A tryptophan on a strand of the target, a GreA/GreB family elongation factor from Sporocytophaga, joined a proline, a leucine and a valine to form a hydrophobic patch. The starting design, a 90-residue helical minibinder, laid its second helix across this patch, with its first helix alongside. All structures and binding effects described here were computed, and none was measured.

Target sequence: MKKEIVLSRQDYDLITNLIKNTPSDFSQYSLKKLSTELRSAKVLEGENLPEDVIRVNSEVEIFDEKEKKSMTFKLVPPSVANLKENKLSILAPLGSAIIGYRKGDLVEWEVPAGKKVFKIKEVRNS

Starting binder: SRAYIAFMEGFLDLLRVIEDYLEKGEEVPDHLKLKLELTLQVAREGRFPESIEDPDKKNAYDNIVENVEDLSEEDVRLLADAVEEYIDRN

Co-folded model of the target and the binder:
Amino acid sequence: MKKEIVLSRQDYDLITNLIKNTPSDFSQYSLKKLSTELRSAKVLEGENLPEDVIRVNSEVEIFDEKEKKSMTFKLVPPSVANLKENKLSILAPLGSAIIGYRKGDLVEWEVPAGKKVFKIKEVRNS
Amino acid sequence: SRAYIAFMEGFLDLLRVIEDYLEKGEEVPDHLKLKLELTLQVAREGRFPESIEDPDKKNAYDNIVENVEDLSEEDVRLLADAVEEYIDRN
């Protein structure tokens, strides 16, 4: 699915630099969706970024329509990721799938059992 | 590659955290199960499962992929061991 994600200039530069420092063979494959989305991303100055856009340090609630379950986590840079504190890296599979999406968006992701579809239920950018 | 090894190190960390929940008899949080599903897909695309030689560890991988919603401590431990061995070899 092609999606125009929305990023602040700061987040775009951060993510682009993190991906640039990643070897191209496997990492490009594992980040293929995000890399594609970055090429067509709408980049805004931070003050113009809508409040419902998932950004670095967003607290996000997603809803799994199939399992009828909600999950909440904080999206952070890789250096401060912590699974026990519910802080997920922007480069990890789930984080990379949703960065730059907005409240109400549907996100698809491939898993071994098929496709998972999540709805972005809430975004808090305090 | 170093990026894939870094990914596999994150995979190992996830499995050990999940193992700890299971060992303590605690419910594994849903976001960790989801992260595991997504991580397993990336590992499959990187052909990690083809590297598993031990039949018990391969069976543990198969069981986990088939039923992420009902994880066994033994299967998670065996898979974590397989990931650790992969990292040590590469």
């Amino acid at each position: 699915m092609k999606k125009e994600i929305v990023l602040s200039r700061q987040d775009y530069d951060l993510i682009t630099n993190l991906i640039k420092n990643t070897p191209s063979d496997f990492s490009q494959y594992s980040l293929k969706k995000l890399s594609t989305e970055l090429r067509s991303a709408k980049v805004l100055e931070g003050e113009n970024l809508p409040e419902d856009v998932i950004r670095v340090n967003s607290e996000v609630e997603i809803f799994d329509e199939k399992e009828k379950k909600s999950m909440t986590f904080k999206l952070v840079p890789p250096s401060v990721a912590n699974l026990k504190e519910n802080k997920l890296s922007i480069l990890a599979p789930l984080g990379s799938a949703i960065i730059g999406y907005r409240k109400g968006d549907l996100v698809e992701w491939e898993v071994p059992a098929g496709k998972k579809v999540f709805k972005i239920k809430e975004v808090r950018n305090s | 590659s170093r990026a894939y090894i870094a990914f596999m190190e994150g995979f190992l960390d996830l499995l050990r955290v999940i193992e700890d929940y299971l060992e303590k008899g605690e419910e594994v949080p849903d976001h960790l199960k989801l992260k595991l599903e997504l991580t397993l897909q990336v590992a499959r695309e990187g052909r990690f499962p083809e590297s598993i030689e031990d039949p018990d560890k391969k069976n543990a991988y198969d069981n986990i992929v088939e039923n992420v919603e009902d994880l066994s401590e033994e299967d998670v431990r065996l898979l974590a061991d397989a990931v650790e061995e992969y990292i040590d070899r590469n």

Each trial made one mutation in the incumbent, the best binder up to that point.

## Trial 1: V to P at position 17

What V to P at position 17 did to predicted binding was weaken it. The valine, in helix 1, had rested against target L83 and K84. The mutant could not be placed reliably on the target, but proline lacks a backbone amide hydrogen and plausibly disturbed the helix.

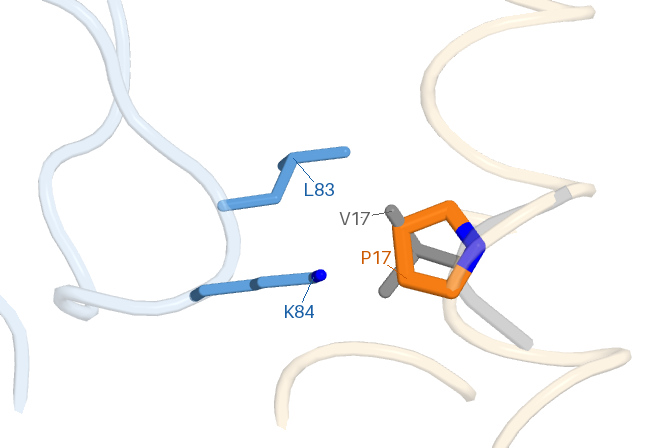
V to P at position 17, overlaid on the earlier pose, with the old side chain gray, the new one orange and target L83 and K84 blue. Throughout, dashed lines are the polar contacts of just the one model drawn; the discussion ignores those that don't recur across predictions.

## Trial 2: D to I at position 30

The predicted effect of D to I at position 30 was much weaker binding. The aspartate, in helix 2, had touched target M71 and formed a salt bridge with target K69. The mutant's placement was uncertain, leaving the cause open, although isoleucine branches close to the backbone and may have suited this helical position poorly.

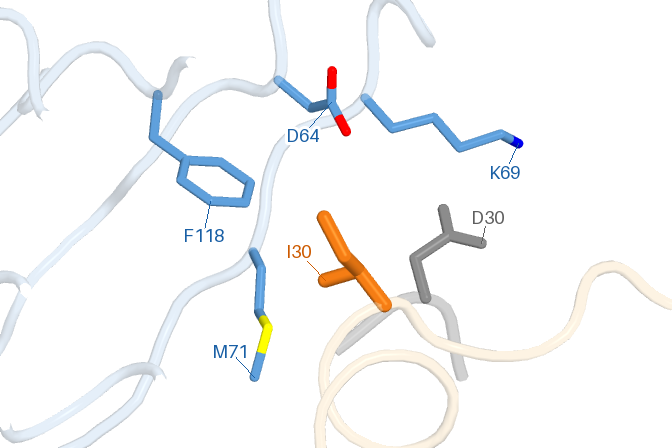
D to I at position 30, with target D64, K69, M71 and F118.

## Trial 3: L to Y at position 34

The mutant with L to Y at position 34 was expected to bind less avidly than the incumbent. This helix 2 leucine had nestled among target M71, L94, K116 and F118. No dependable arrangement emerged for the mutant; perhaps the largely hydrophobic site could not accommodate a bigger ring with a polar tip.

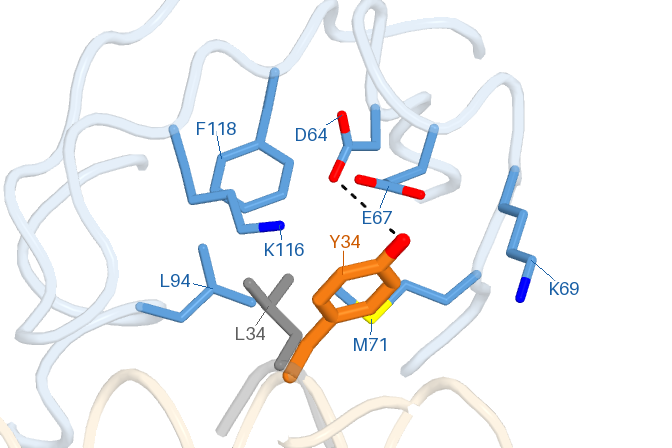
L to Y at position 34, with target D64, E67, K69, M71, L94, K116 and F118.

## Trial 4: V to Y at position 65

The computed outcome of V to Y at position 65 was a less stable complex. The valine had reached from helix 3 to target P112, in a loop. Tyrosine may have been too bulky there, though the modelled complex was too uncertain to show it.

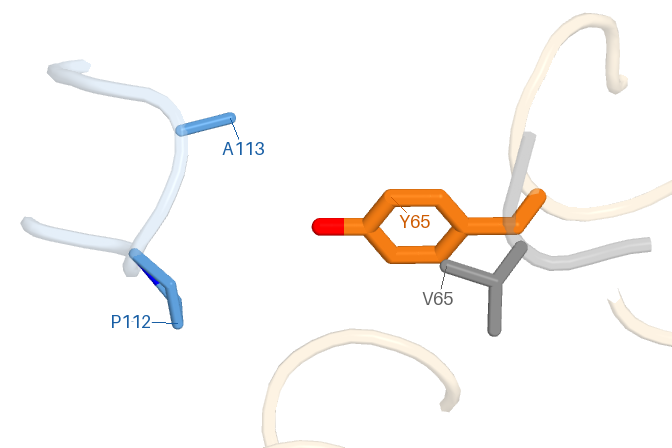
V to Y at position 65, with target P112 and A113.

## Trial 5: K to Q at position 35

K to Q at position 35 appeared highly beneficial to predicted binding, and the mutant became the incumbent. The lysine in helix 2 had leaned on target L83, whereas glutamine made a hydrogen bond to the backbone of target L94. A neutral amide can satisfy a backbone group without bringing a charge into hydrophobic surroundings, which probably outweighed the lost contact between binder L38 and target V111.

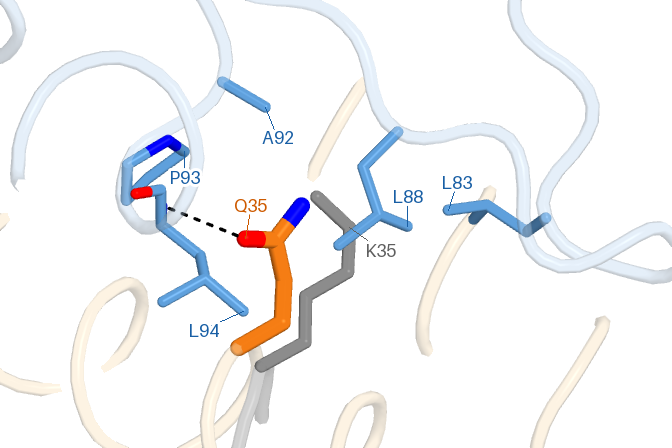
K to Q at position 35, with target L83, L88, A92, P93 and L94.

## Trial 6: D to E at position 13

D to E at position 13 yielded a binder predicted to grip about as firmly as the incumbent. Both acids only grazed target L83 from helix 1, so the extra length apparently had little to act on. The aspartate stayed.

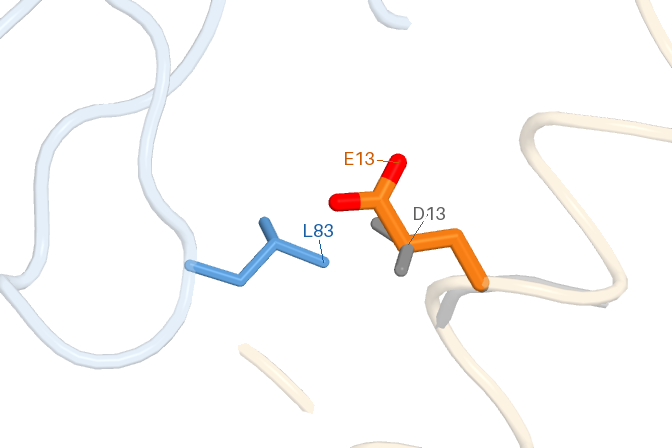
D to E at position 13, with target L83.

## Trial 7: D to L at position 30

What D to L at position 30 did to modelled binding was leave it about the same. In this incumbent, the aspartate touched only target M71. Leucine touched target K69 as well, but binder E69 lost its salt bridge to that lysine, and binder A3 left target P23. Gains and losses may have cancelled, and the mutation was not kept. Leucine suits helices better than isoleucine, which could explain the contrast with trial 2, though the incumbents also differed.

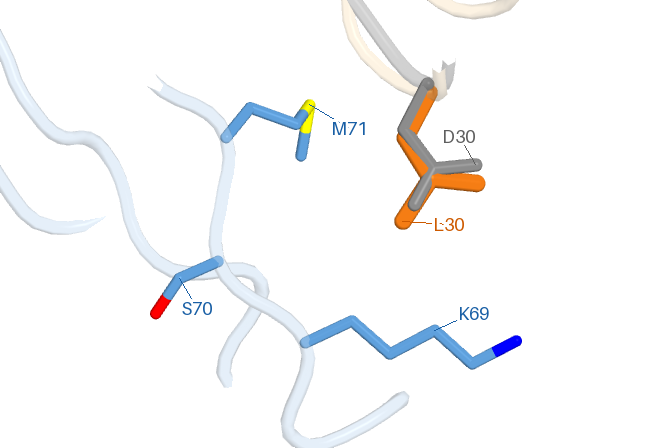
D to L at position 30, with target K69, S70 and M71.

## Trial 8: Y to K at position 4

The expected effect of Y to K at position 4 was stronger binding, and the mutation was carried forward. The tyrosine in helix 1 had only brushed target Y29, and lysine came just as lightly against target P23 and D25. Elsewhere, binder F7, M8 and L38 gained contacts with target S30, F26 and V111, respectively. The benefit may therefore have been indirect, with a flexible side chain letting the binder settle better, perhaps helped by attraction to target D25.

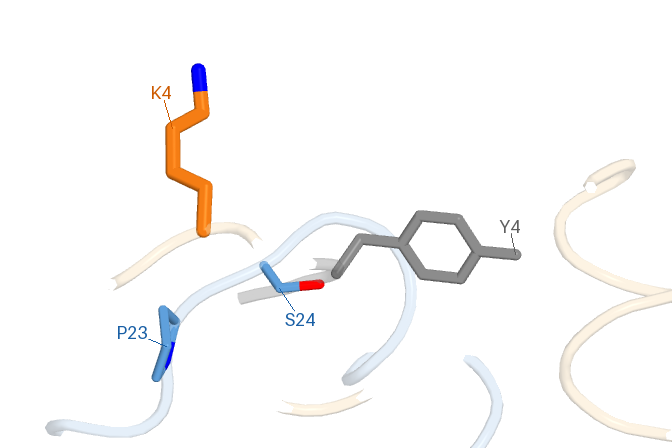
Y to K at position 4, with the old binder overlaid on the new pose beside target P23 and S24.

## Trial 9: F to Y at position 7

The mutant with F to Y at position 7 was expected to bind far less avidly than the incumbent. The ring, in helix 1, still met target F26 but traded target S30 for Q28. Binder D20 also stopped packing against target K84, and binder V42 against target Y29. A hydroxyl needs both room and a polar partner, and accommodating this one may have shifted the binder.

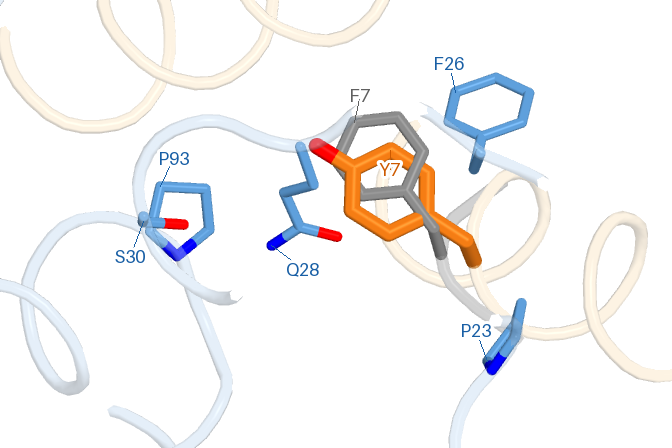
F to Y at position 7, with target P23, F26, Q28, S30 and P93.

## Trial 10: K to F at position 4

The predicted outcome of K to F at position 4 was a destabilized complex. Phenylalanine gave up lysine's faint contacts with target P23 and D25 and found no lasting partner. Binder F7, M8 and V42 lost target S30, F26 and Y29, respectively. This undid part of what trial 8 had gained, suggesting that an aromatic ring here hindered the fit elsewhere.

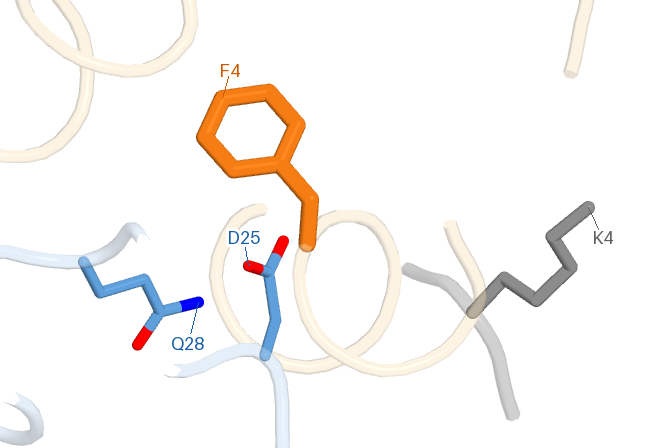
K to F at position 4, with the old binder overlaid on the new pose beside target D25 and Q28.

## Trial 11: V to I at position 17

V to I at position 17 appeared severely detrimental to computed binding. Isoleucine met target L83 and K84 just as valine had, so its own partners did not explain the drop. Binder A3 gained a backbone hydrogen bond to target S24, but binder F7, D20 and H31 lost packing against target S30, K84 and F73, respectively. One extra carbon may have been enough to pry at a close fit.

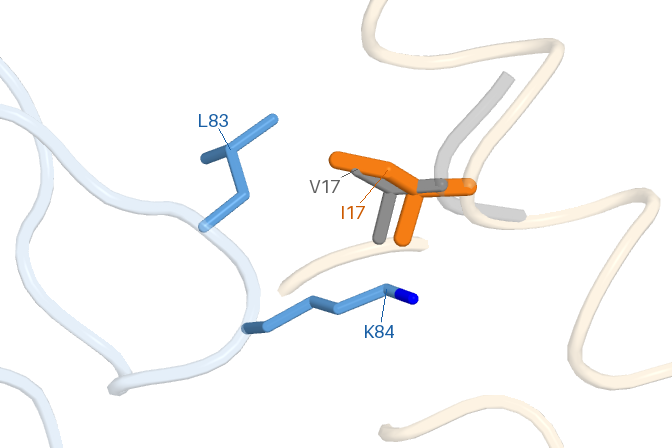
V to I at position 17, with target L83 and K84.

## Trial 12: D to Q at position 20

D to Q at position 20 yielded a binder modelled to grip less firmly than the incumbent. The helix 1 aspartate had lain against target K84 in a salt bridge, while glutamine offered only a hydrogen bond. Length and charge changed together, so the loss could not be assigned to charge alone.

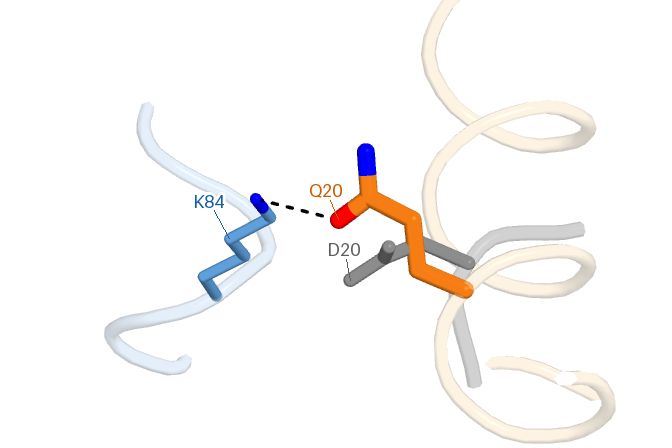
D to Q at position 20, with target K84.

## Trial 13: L to Y at position 38

What L to Y at position 38 did to predicted binding was weaken it greatly. This helix 2 leucine had covered the hydrophobic patch of target P93, L94, W109 and V111. Tyrosine formed hydrogen bonds to target S30, including its backbone, but let go of target L94 and V111. Binder Q35 lost its hydrogen bond to the target backbone, and binder F7 and M8 lost contacts too. The new polar bonds apparently could not repay the disrupted fit.

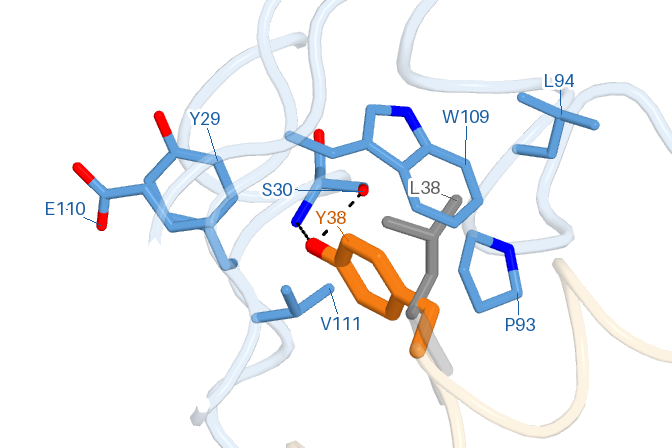
L to Y at position 38, with target Y29, S30, P93, L94, W109, E110 and V111.

## Trial 14: H to W at position 31

The predicted effect of H to W at position 31 was tighter binding, and this mutant became the incumbent. From helix 2, tryptophan preserved histidine's contacts with target M71, F73, N86 and L88, including a hydrogen bond to N86, and also reached target L83. Binder D30 and Q35 gained packing against target K69 and L88, while binder F7 and V42 lost target S30 and Y29. The larger ring probably helped by covering more hydrophobic surface while still offering a ring NH.

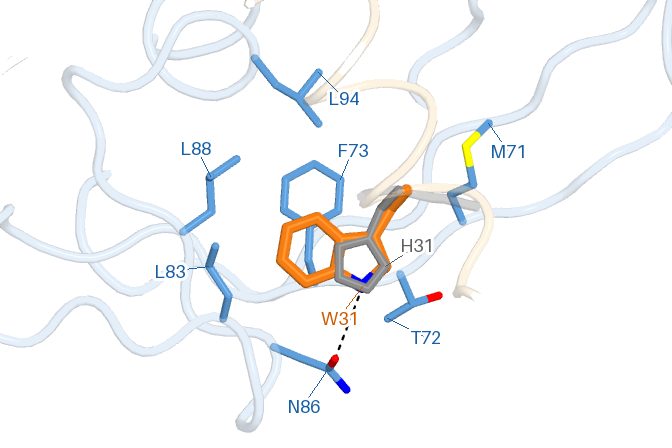
H to W at position 31, with target M71, T72, F73, L83, N86, L88 and L94.

## Trial 15: D to N at position 20

The mutant with D to N at position 20 was expected to bind about as well as the incumbent, and was not kept. The salt bridge with target K84 gave way to a glancing contact, so the charge seemed dispensable. Glutamine's extra length may have been the trouble in trial 12, although that trial used an earlier incumbent.

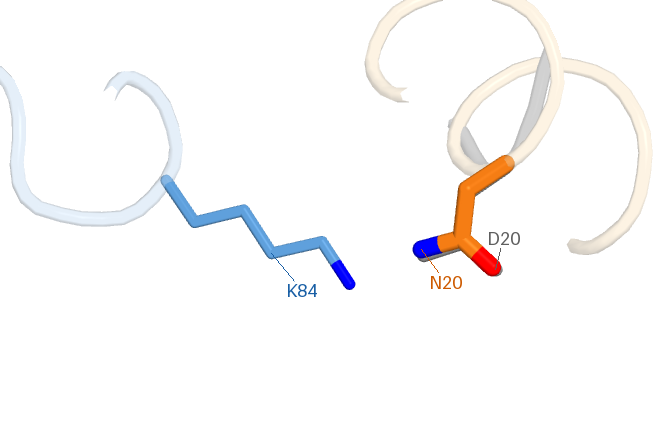
D to N at position 20, with target K84.

## Trial 16: L to F at position 14

The computed outcome of L to F at position 14 was a less stable complex. Both side chains pressed on target L83 from helix 1. Binder S1 gained a hydrogen bond to target D25, but binder L38 and V42 parted from target V111 and S30. The bulkier ring may have eased helix 2 away from the target.

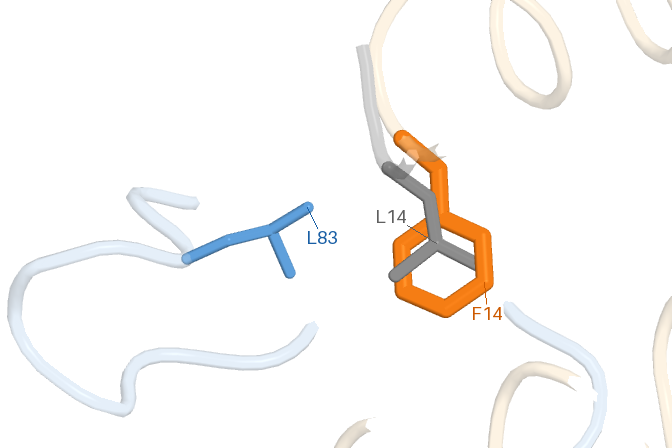
L to F at position 14, with target L83.

## The resulting design and the target's preferences

The best design came from trial 14 and combined K to Q at position 35, Y to K at position 4 and H to W at position 31. It was predicted to bind far better than the starting design, with a confidently modelled interface.

Final binder: SRAKIAFMEGFLDLLRVIEDYLEKGEEVPDWLKLQLELTLQVAREGRFPESIEDPDKKNAYDNIVENVEDLSEEDVRLLADAVEEYIDRN

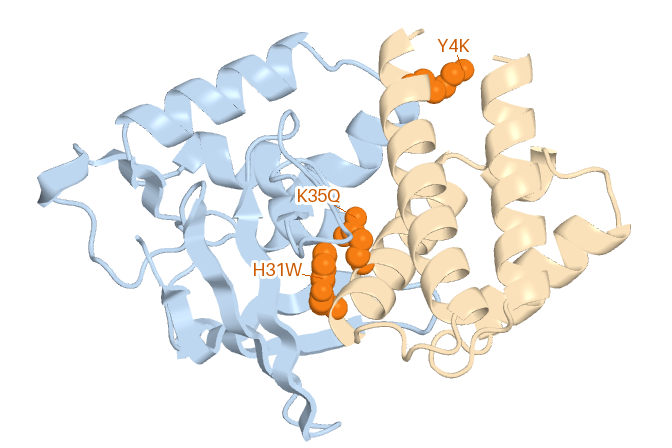
The whole final complex, with the target pale blue, the binder pale orange and the side chains that differ from the start as orange spheres.

The predictions favored an interface built on binder helix 2. It did best with tryptophan at position 31, combining broad packing with a hydrogen bond, and a neutral glutamine at 35 reaching the backbone of target L94. Leucines at 34 and 38 suited the target's hydrophobic surfaces, the latter against W109.

On binder helix 1, the predictions favored phenylalanine at 7 against target F26, leucine at 14 and valine at 17 against target L83, and lysine over an aromatic ring at 4. Binder position 20 took a short polar side chain, charged or neutral, position 13 took either acid, and position 30 accepted aspartate or leucine.

The choices to avoid in the binder were proline or isoleucine at 17, isoleucine at 30, glutamine at 20, phenylalanine at 14, and tyrosine at 7, 34, 38 or 65. Wherever a hydrophobic side chain already packed against the target, the larger replacements that were tried lowered predicted binding.